Reading a nanobody interface, one step at a time

The target, a glyoxalase/fosfomycin resistance/dioxygenase domain-containing protein from Bacteroidota: MGFKLNPGNNVYIMLQPDTRKETKQLFDALAKGGVVEQDLQDMFWGDYYGSCKDKFGVQWMFNCTEKK

The starting binder, a 125-residue nanobody: QVQLVESGGGSVQAGGSLRLSCAASGYTDYIQIMGWFRQAPGKEREGVAALFIRIGDPYYADSVKGRFTVSLDNAKNTVYLQMNSLKPEDTALYYCAAMEPGDGSYSFNFYFIYWGQGTQVTVSA

Predicted starting complex, target first:
């Protein structure tokens, strides 16, 4: 008998690295083998944002305030 | 499919307030971000405010910070934009928009793929 995991979509871990370079490095590492939900990109509020689901189903958001 | 319907627009004198509503319907369980955008005649559409639905964090364009507030009523699937201290420069057609997470298959979608018809806000001097 197995217990199935049915993860919801209501929990995200937010990371706010200090630099865009670190944000990209972490994003790419976490998204590897997983799903890119939104590519890292500049948002109208000035931040560098993206989201992904890693290979274990954990949901991550990135919002970096370093200006381009 | 997601449908978005804005309401609450109107005419007001400078310094006044309006509250816009955006009712979302359809398959809304996957929406990640709800946003407000505006377009004045002859200008490009610009972002105004966004709300990260899953964590409740709001974000604002610099031009509206401290004057506008975005909020959510989850029970009604409705996002609000409270606009205070309105200026003639805020005159525009205001759109509600929604972002879904992608499934890893990048095609033509940007971060906001569902859009309402818009509600007009007119601020007279």
């Amino acid at each position: 008998m197995g217990f199935k995991l049915n993860p919801g979509n209501n929990v995200y871990i937010m990371l706010q690295p200090d630099t865009r370079k670190e944000t990209k490095q972490l994003f790419d590492a976490l998204a590897k083998g997983g799903v890119v939900e939104q590519d890292l990109q500049d948002m109208f509020w000035g931040d560098y944002y993206g989201s992904c689901k890693d290979k274990f189903g954990v949901q991550w958001m990135f919002n970096c305030t370093e200006k381009k | 499919q997601v449908q978005l319907v804005e309401s609450g627009g109107g005419s007001v004198q400078a310094g006044g307030s309006l509250r816009l509503s955006c009712a979302a319907s359809g398959y809304t369980d996957y929406i990640q971000i709800m946003g407000w955008f505006r377009q004045a005649p002859g200008k490009e559409r610009e972002g105004v405010a966004a709300l990260f639905i899953r964590i409740g964090d709001p974000y604002y364009a610099d031009s509206v910070k401290g004057r506008f507030t975005v909020s959510l009523d989850n029970a009604k699937n409705t996002v609000y934009l409270q606009m205070n201290s309105l200026k003639p420069e805020d005159t525009a057609l205001y759109y509600c928009a929604a972002m879904e997470p992608g499934d890893g298959s990048y095609s033509f979608n940007f971060y906001f793929i569902y859009w309402g018809q818009g509600t007009q806000v007119t601020v007279s001097a």

The site is a set of strands and adjoining loops on the target. The binder's CDR2 region lies against a largely hydrophobic patch, including target Tyr12, Met14, Trp45, Tyr49 and Met61, while CDR3 meets target Glu37, Gln38, Gln41 and Met43. In CDR1, binder Gln32 hydrogen-bonds to target Tyr12, Glu37 and Ser51. Numbering is sequential along each chain and follows no antibody scheme.

All structures and binding effects here, however plausible, are computed and not measured. Each step mutates the working design, meaning the best binder so far, and is compared with it.

Step 1. True or false: with Ala50Asp + Tyr59Val + Gly102Arg, the binder is predicted to bind less well? Ala50 rests against target Phe44 and Trp45, Tyr59 against target Trp45 and Asn63, and Gly102 in CDR3 forms a backbone-to-backbone hydrogen bond with target Glu37.

Result: True, far less well, so the starting design stays. No reliable pose emerges, leaving no contacts to interpret. A charge beside aromatic rings could be costly, but any of the mutations may be responsible.

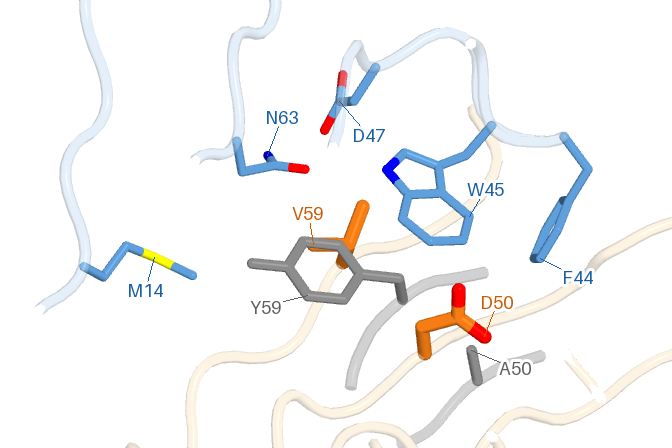
Tyr59Val and Ala50Asp near target Phe44, Trp45 and Asn63, with old side chains gray, new ones orange and target residues blue. These views use one predicted model apiece and draw its polar contacts as dashes; the text follows the consensus of the predictions, so the two can differ.

Step 2. True or false: Ile55Phe would cost the binder some predicted binding? Ile55, in CDR2, only grazes target Tyr12, Met14 and Met61.

Result: False; it gains predicted binding and becomes the working design. Phe55 settles against those same residues, probably because a broad ring reaches aromatic and methionine surfaces that isoleucine leaves uncovered.

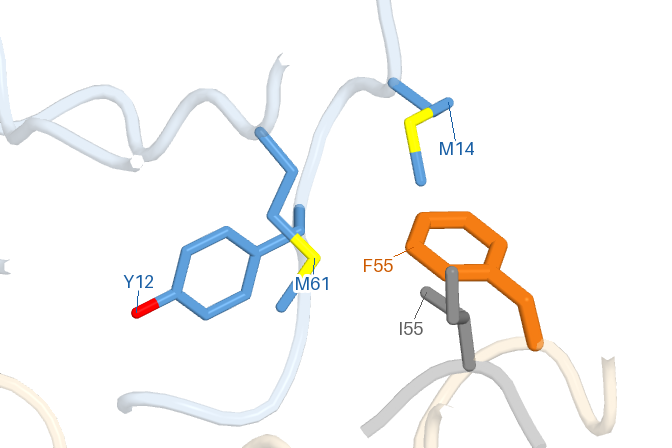
Ile55Phe with target Tyr12, Met14 and Met61.

Step 3. Does Asp29Val + Phe52Tyr make this a weaker binder in the model? The backbone of Asp29, in CDR1, hydrogen-bonds to target Asn9. Phe52, in CDR2, contacts target Met14, Trp45, Tyr49 and Asn63.

Result: Yes, modelled binding is weaker, and the pair is dropped. Tyr52 keeps its neighbours and adds a hydrogen bond to target Asn63, but Val29 loses contact. Binder Gln32 also loses its bond to target Glu37, and binder Phe55 leaves target Tyr12. These losses apparently outweigh the new bond.

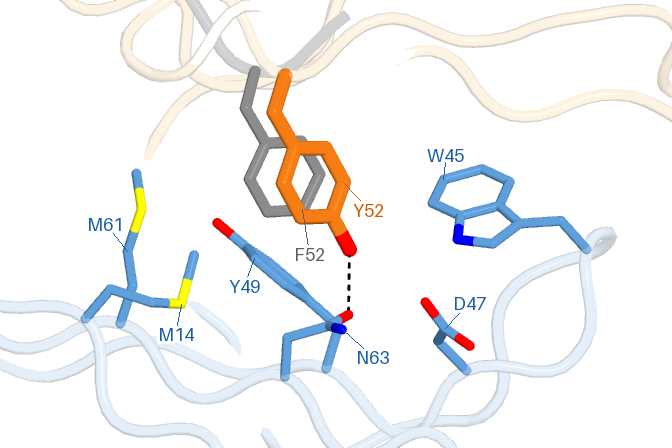
Phe52Tyr among target Met14, Trp45, Tyr49 and Asn63.

Step 4. True or false: with Glu100His + Gly102Arg, the binder is expected to fall short of the working design? Both positions hydrogen-bond through their backbones, Glu100 to target Gln38 and Gly102 to target Glu37.

Result: True, it is predicted to bind less well and is set aside. Both bonds vanish: His100 only brushes target Gln38, and Arg102 makes no lasting contact. Despite new contacts elsewhere, losing this backbone pairing probably hurts.

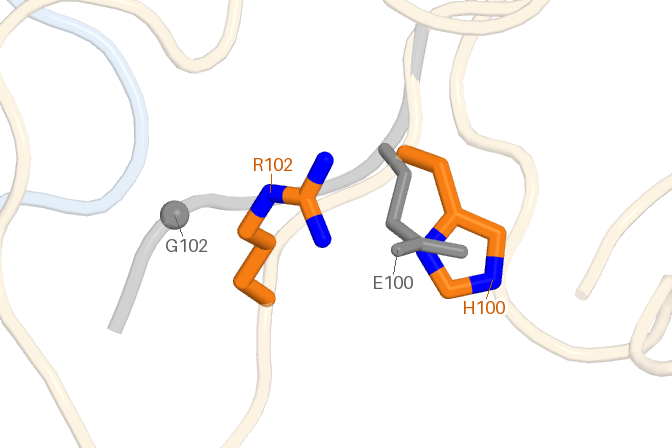
Gly102Arg and Glu100His, with the old binder laid onto the new pose and no target residue near enough to draw.

Step 5. True or false: Tyr106Asp + Phe110Gln, both in CDR3, would reduce predicted binding? Tyr106 has no persistent target contact, and Phe110 skims target Gln38.

Result: False; predicted binding improves, and both are carried forward. Asp106 remains off the target, while the backbone of Gln110 hydrogen-bonds to target Gln38. Replacing little-used rings with polar groups may help the loop settle, though neither mutation is tested alone.

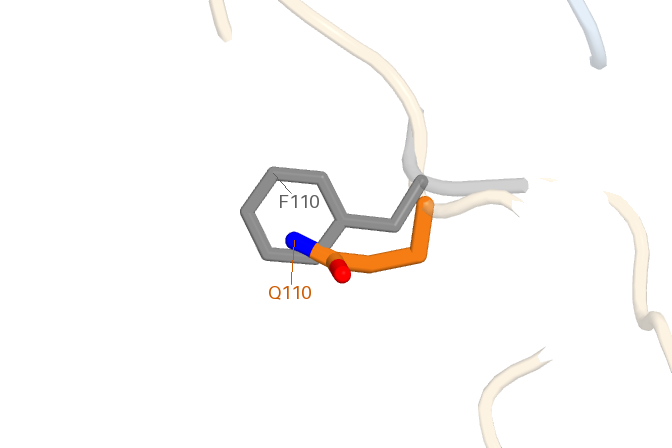
Phe110Gln, with no target residue near enough to draw.

Step 6. Does Arg54Leu weaken the binder's computed hold? Arg54, in CDR2, hydrogen-bonds to the backbone of target Asn9 and leans on target Asn10.

Result: No, computed binding is about the same, and Arg54 stays. Leu54 lies against target Asn10 and Tyr12, so added packing may offset the lost bond.

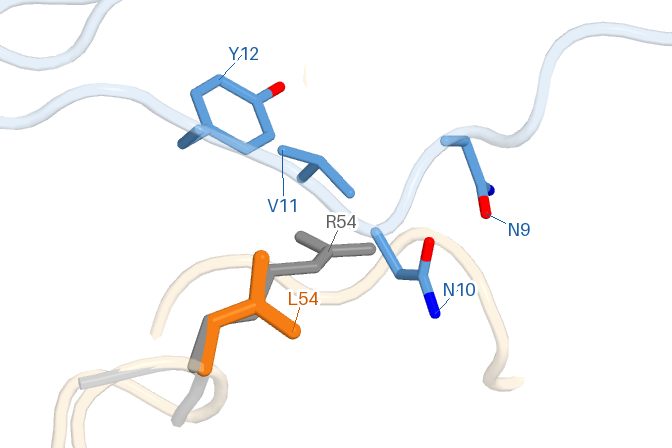
Arg54Leu beside target Asn9, Asn10 and Tyr12.

Step 7. True or false: with Asp103Ser + Gly104Lys + Tyr111Gly in CDR3, the binder is predicted to bind less well? Asp103 and Gly104 lightly touch target Val35 and Val36, while Tyr111 rests on target Met43.

Result: False; it is predicted to bind about as well, and the working design stands. Ser103 hydrogen-bonds to target Gln38, Lys104 is out of contact, and Gly111 only grazes that glutamine. Binder Gln110 reaches target Met43 and Phe44, but binder Gln32 loses a bond to target Tyr49. Gains and losses seem to cancel.

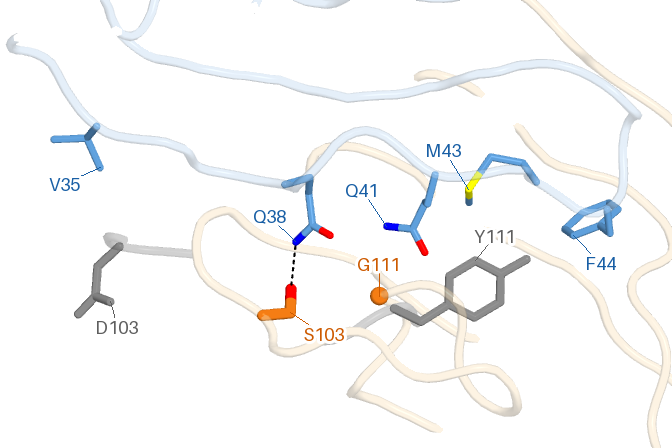
Tyr111Gly and Asp103Ser near target Val35, Gln38 and Met43.

Step 8. True or false: Phe55Leu + Asn109Leu would cost the binder some modelled binding? Phe55 covers target Tyr12, Met14 and Met61, and Asn109 in CDR3 just reaches target Asp39.

Result: True, much modelled binding is lost, and neither is kept. Leu55 retains only target Met14, and Leu109 has no stable contact. As with isoleucine, an aliphatic side chain at 55 seems to underfill the patch, although Leu109 may contribute.

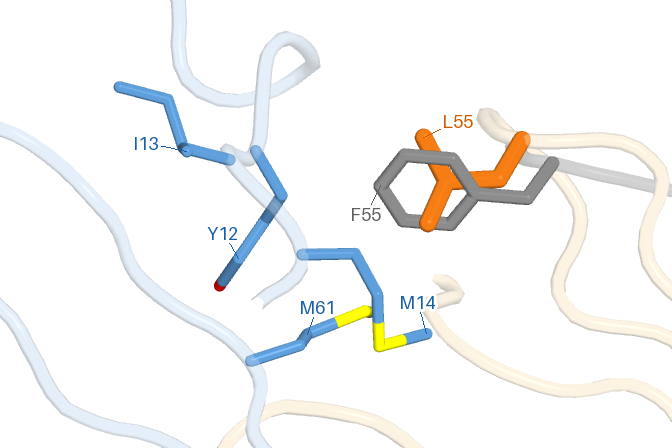
Phe55Leu with target Tyr12, Met14 and Met61.

Step 9. Does Phe55Pro + Asp103Trp + Asn109Lys give a weaker predicted binder? Phe55 fills the patch at target Tyr12, Met14 and Met61. Asp103 brushes target Val35 and Val36, and Asn109 brushes target Asp39.

Result: Yes, far weaker by prediction, so the set is discarded. Trp103 lies against target Val35, but Pro55 and Lys109 are out of contact. The vacated hydrophobic patch is a likely cause, and proline may also constrain CDR2.

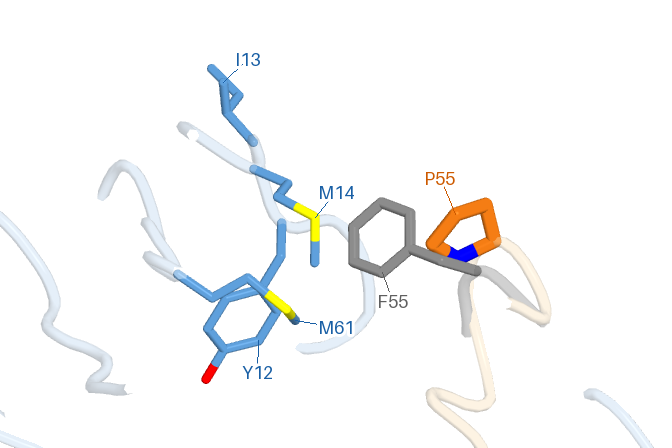
Phe55Pro with target Tyr12, Met14 and Met61.

Step 10. True or false: with Tyr30Gln + Tyr59Phe, the binder is expected to bind less well? Tyr30, in CDR1, touches and hydrogen-bonds to target Asn9. Tyr59 lies on target Trp45 and now hydrogen-bonds to target Asn63.

Result: False; expected binding is much the same, and both tyrosines stay. Gln30 reproduces the contacts with target Asn9. Phe59 keeps target Trp45 but cannot bond to Asn63, suggesting that the hydroxyl adds little.

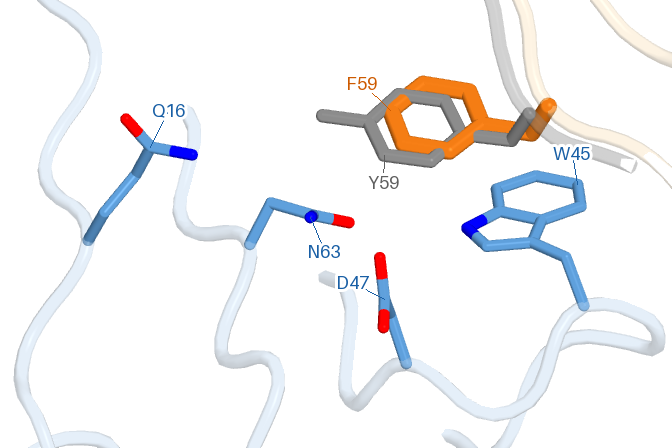
Tyr59Phe beside target Trp45 and Asn63.

Step 11. True or false: Gly102Asn + Ser107Lys + Tyr111Gly in CDR3 would sacrifice some predicted binding? Gly102 pairs with the backbone of target Glu37, Ser107 has no regular contact, and Tyr111 sits against target Met43.

Result: False; predicted binding rises greatly, and this becomes the working design. Asn102 keeps the backbone pairing and also rests against target Glu37, while Lys107 stays clear. The backbones of binder Gly111 and Asn109 hydrogen-bond to target Gln38, and binder Gln110 bonds to the backbone of target Asp39. Glycine may let the loop draw closer, but Tyr111Gly brought no net gain in step 7, so the credit belongs to the combination.

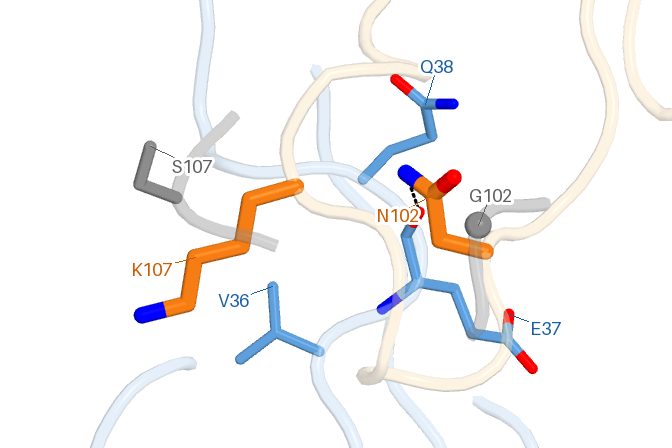
Gly102Asn and Ser107Lys, with target Val36, Glu37 and Gln38.

Step 12. Does Arg54Leu + Gly111Ile weaken modelled binding? Arg54 now touches target Asn10 and hydrogen-bonds to its backbone. The backbone of Gly111 bonds to target Gln38.

Result: Yes, it is modelled as far weaker and is not kept. Leu54 meets target Asn10 and Tyr12 again. Ile111 contacts target Gln41 and Met43, but binder positions 109 and 111 lose their bonds to target Gln38. Since Arg54Leu was neutral earlier, Ile111 is the likelier cause.

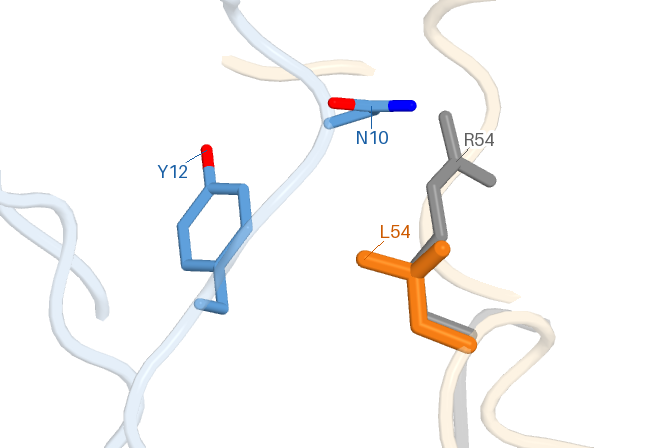
Arg54Leu beside target Asn10 and Tyr12.

Step 13. True or false: with Phe55Gly + Asp103Gly + Phe112Met, the binder is predicted to fall behind the working design? Phe55 contacts target Tyr12, Met14 and Met61. In CDR3, Asp103 skims target Val35 and Phe112 rests on target Met43.

Result: True, predicted binding is far poorer, and the set is dropped. Gly55 and Met112 lose contact, Gly103 only grazes target Glu37 and Gln38, and the binder shifts position. Removing rings from separate parts of the interface probably loosens the whole fit.

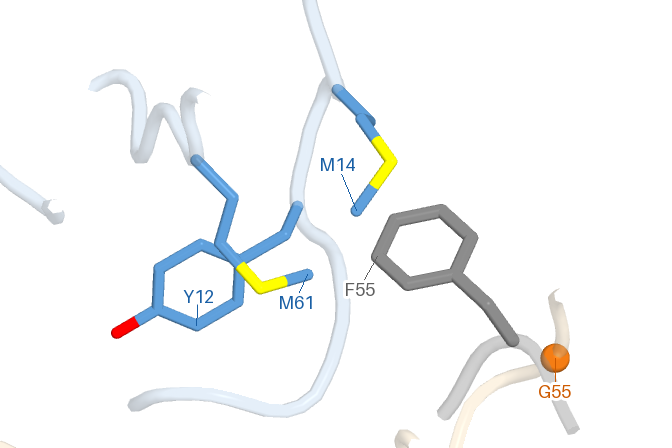
Phe55Gly with target Tyr12, Met14 and Met61.

Step 14. True or false: Gly111Leu alone would cost the binder some computed binding? Gly111 hydrogen-bonds to target Gln38 through its backbone.

Result: True, the computed loss is large, so glycine stays. Leu111 lies against target Gln38 and Met43, but the bonds from binder positions 109 and 111 to target Gln38 disappear, as does that from binder Gln110 to target Asp39. The added bulk probably keeps the loop from its close approach.

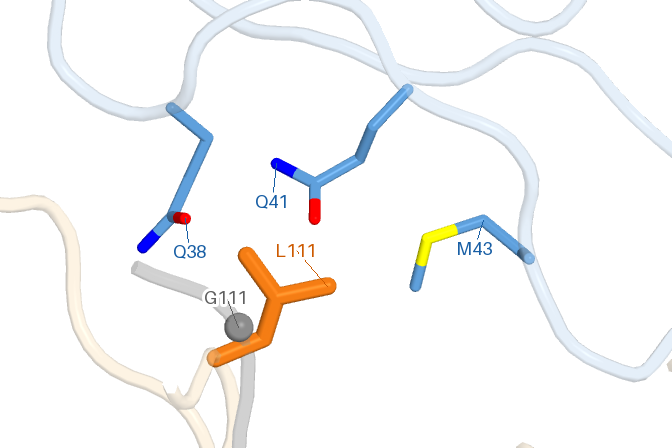
Gly111Leu near target Gln38, Gln41 and Met43.

Step 15. Does Arg54Ser + Tyr59Phe + Gly111Lys lower predicted affinity? Arg54 bonds to target Asn10, Tyr59 contacts target Trp45 and Asn63, and Gly111 bonds to target Gln38.

Result: Yes, predicted affinity falls sharply, and none is kept. Ser54 scarcely reaches target Asn10 and Tyr12, while Phe59 holds on to target Trp45. Lys111 only brushes target Gln38 and Gln41, and binder Asn109 loses its bond to that same Gln38. Crowding at 111 fits the pattern, though Ser54 may add to the loss.

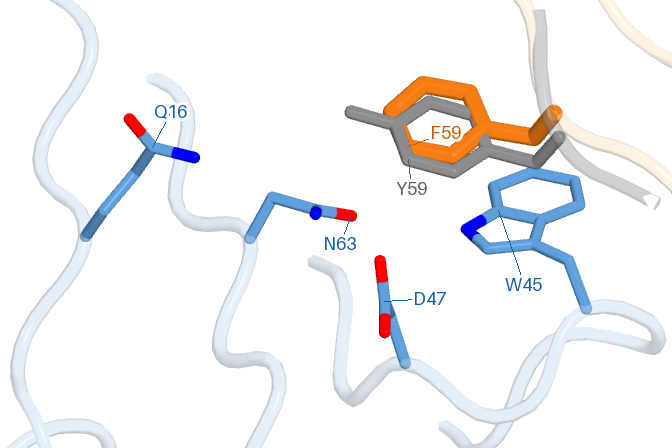
Tyr59Phe beside target Trp45 and Asn63.

Step 16. True or false: with Asp29Ser + Asn102Arg + Gly111Leu, the binder is expected to bind less well? Asp29 now grazes target Asn10, Asn102 pairs with target Glu37, and Gly111 bonds to target Gln38.

Result: True, expected binding is far weaker, and the working design stands. Ser29 changes little, Arg102 loses the backbone pairing, and Leu111 again meets target Gln38 and Met43. The pose moves, and binder Gln32 loses its bonds to target Tyr12, Glu37 and Tyr49. Leu111 could suffice to explain the drop, and arginine forms no salt bridge to compensate.

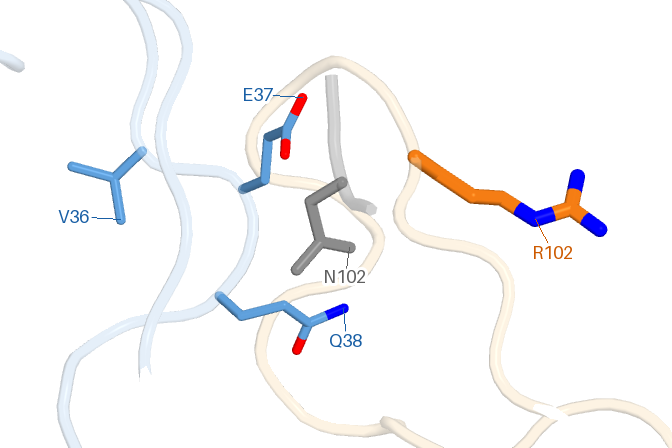
Asn102Arg near target Val36, Glu37 and Gln38.

Step 17. True or false: Ala50Asp + Phe52Leu + Tyr59Ser in CDR2 would cost some predicted binding? Ala50 touches target Phe44 and Trp45; Phe52 spans target Met14, Trp45, Tyr49, Met61 and Asn63; and Tyr59 contacts target Trp45 and Asn63.

Result: True, the predicted loss is large, and the set is discarded. Asp50 sits against the same rings as alanine, Leu52 keeps only target Tyr49 and Met61, and Ser59 touches and hydrogen-bonds to target Trp45. Less aromatic cover and a charge in hydrophobic surroundings are both plausible causes.

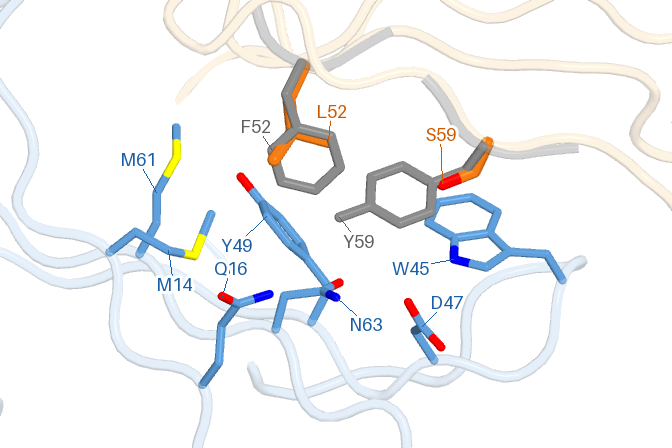
Phe52Leu and Tyr59Ser near target Met14, Trp45, Tyr49, Met61 and Asn63.

Step 18. Does Met99Tyr make this a weaker binder in the model? Met99, in CDR3, lies against target Gln38 and Tyr49.

Result: Yes, modelled binding is far weaker, so methionine stays. Tyr99 keeps the same neighbours, but binder Gln32 loses its hydrogen bonds to target Tyr12, Glu37 and Tyr49. The rigid ring probably disturbs a polar network that flexible methionine accommodates.

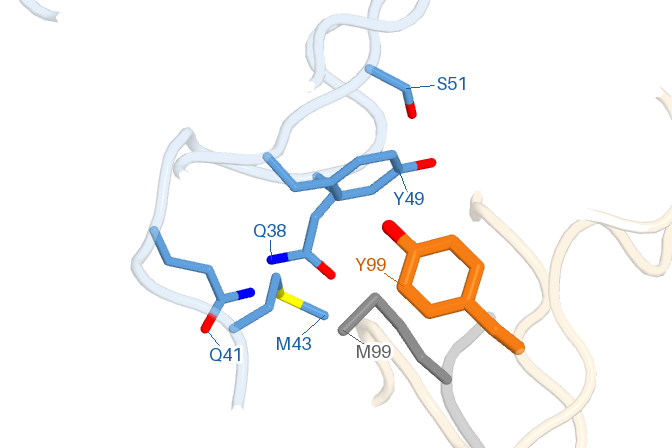
Met99Tyr near target Gln38, Tyr49 and Ser51.

Step 19. True or false: with Ile33Tyr + Ala50Ile, the binder is predicted to bind less well? Ile33, in CDR1, rests on target Tyr49, and Ala50 on target Phe44 and Trp45.

Result: True, far less well by prediction, and the pair is dropped. Tyr33 leaves target Tyr49 and only skims target Gln38 and Met43. Ile50 keeps its neighbours, but binder Phe52 loses target Met14 and binder Met99 loses target Tyr49. Either enlargement may pry the surfaces apart.

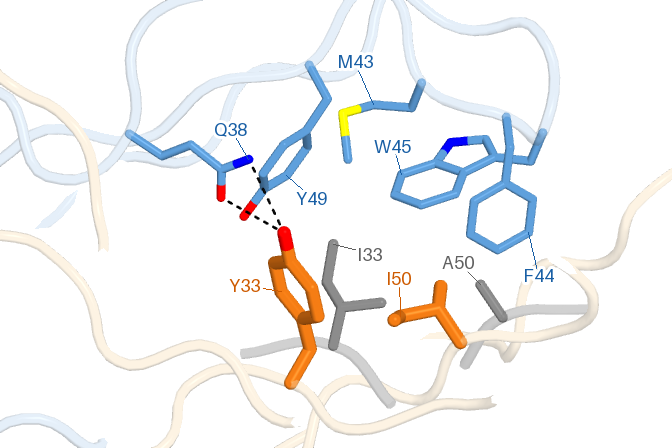
Ala50Ile and Ile33Tyr near target Phe44, Trp45 and Tyr49.

The best design overall comes from step 11 and carries Ile55Phe + Gly102Asn + Tyr106Asp + Ser107Lys + Phe110Gln + Tyr111Gly. It has a confidently modelled interface and is predicted to bind far better than the starting design.

Its sequence: QVQLVESGGGSVQAGGSLRLSCAASGYTDYIQIMGWFRQAPGKEREGVAALFIRFGDPYYADSVKGRFTVSLDNAKNTVYLQMNSLKPEDTALYYCAAMEPNDGSDKFNQGFIYWGQGTQVTVSA

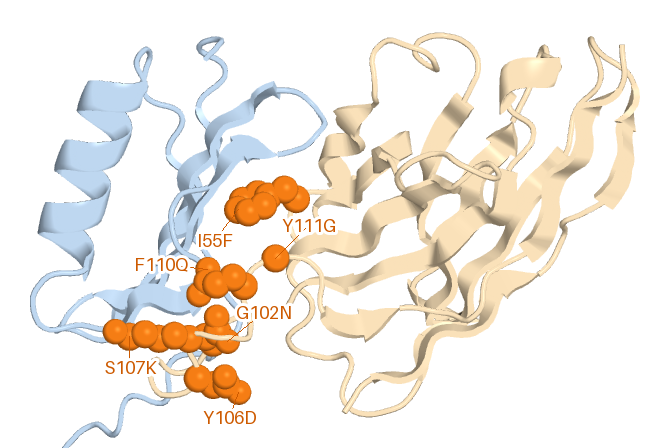
The whole final complex, with the target pale blue, the binder pale orange and side chains that differ from the start as orange spheres.

What does this target want from a binder? The predictions favor aromatic cover for its hydrophobic patch: binder Phe55 on target Tyr12, Met14 and Met61, binder Phe52 across target Met14, Trp45 and Tyr49, and tyrosine or phenylalanine at binder position 59 on target Trp45. The evidence is clearest for Phe55. Binder Phe112 adds a ring against target Met43, while positions 30 and 54 appear more tolerant.

Along target Glu37, Gln38 and Asp39, the predictions favor a close CDR3 approach with hydrogen bonds involving backbone atoms, from binder Glu100, Asn102, Asn109, Gln110 and Gly111. Once that arrangement forms, glycine is preferred at 111. They also favor preserving the hydrogen bonds of binder Gln32, with flexible Met99, compact Ile33 and small Ala50 left in place.

The predictions disfavor leucine at binder position 111 and tyrosine at 99, each tested alone. On evidence from combined mutations, they also disfavor shrinking the rings at 52 and 55, adding charge or bulk at 50, and placing arginine at 102.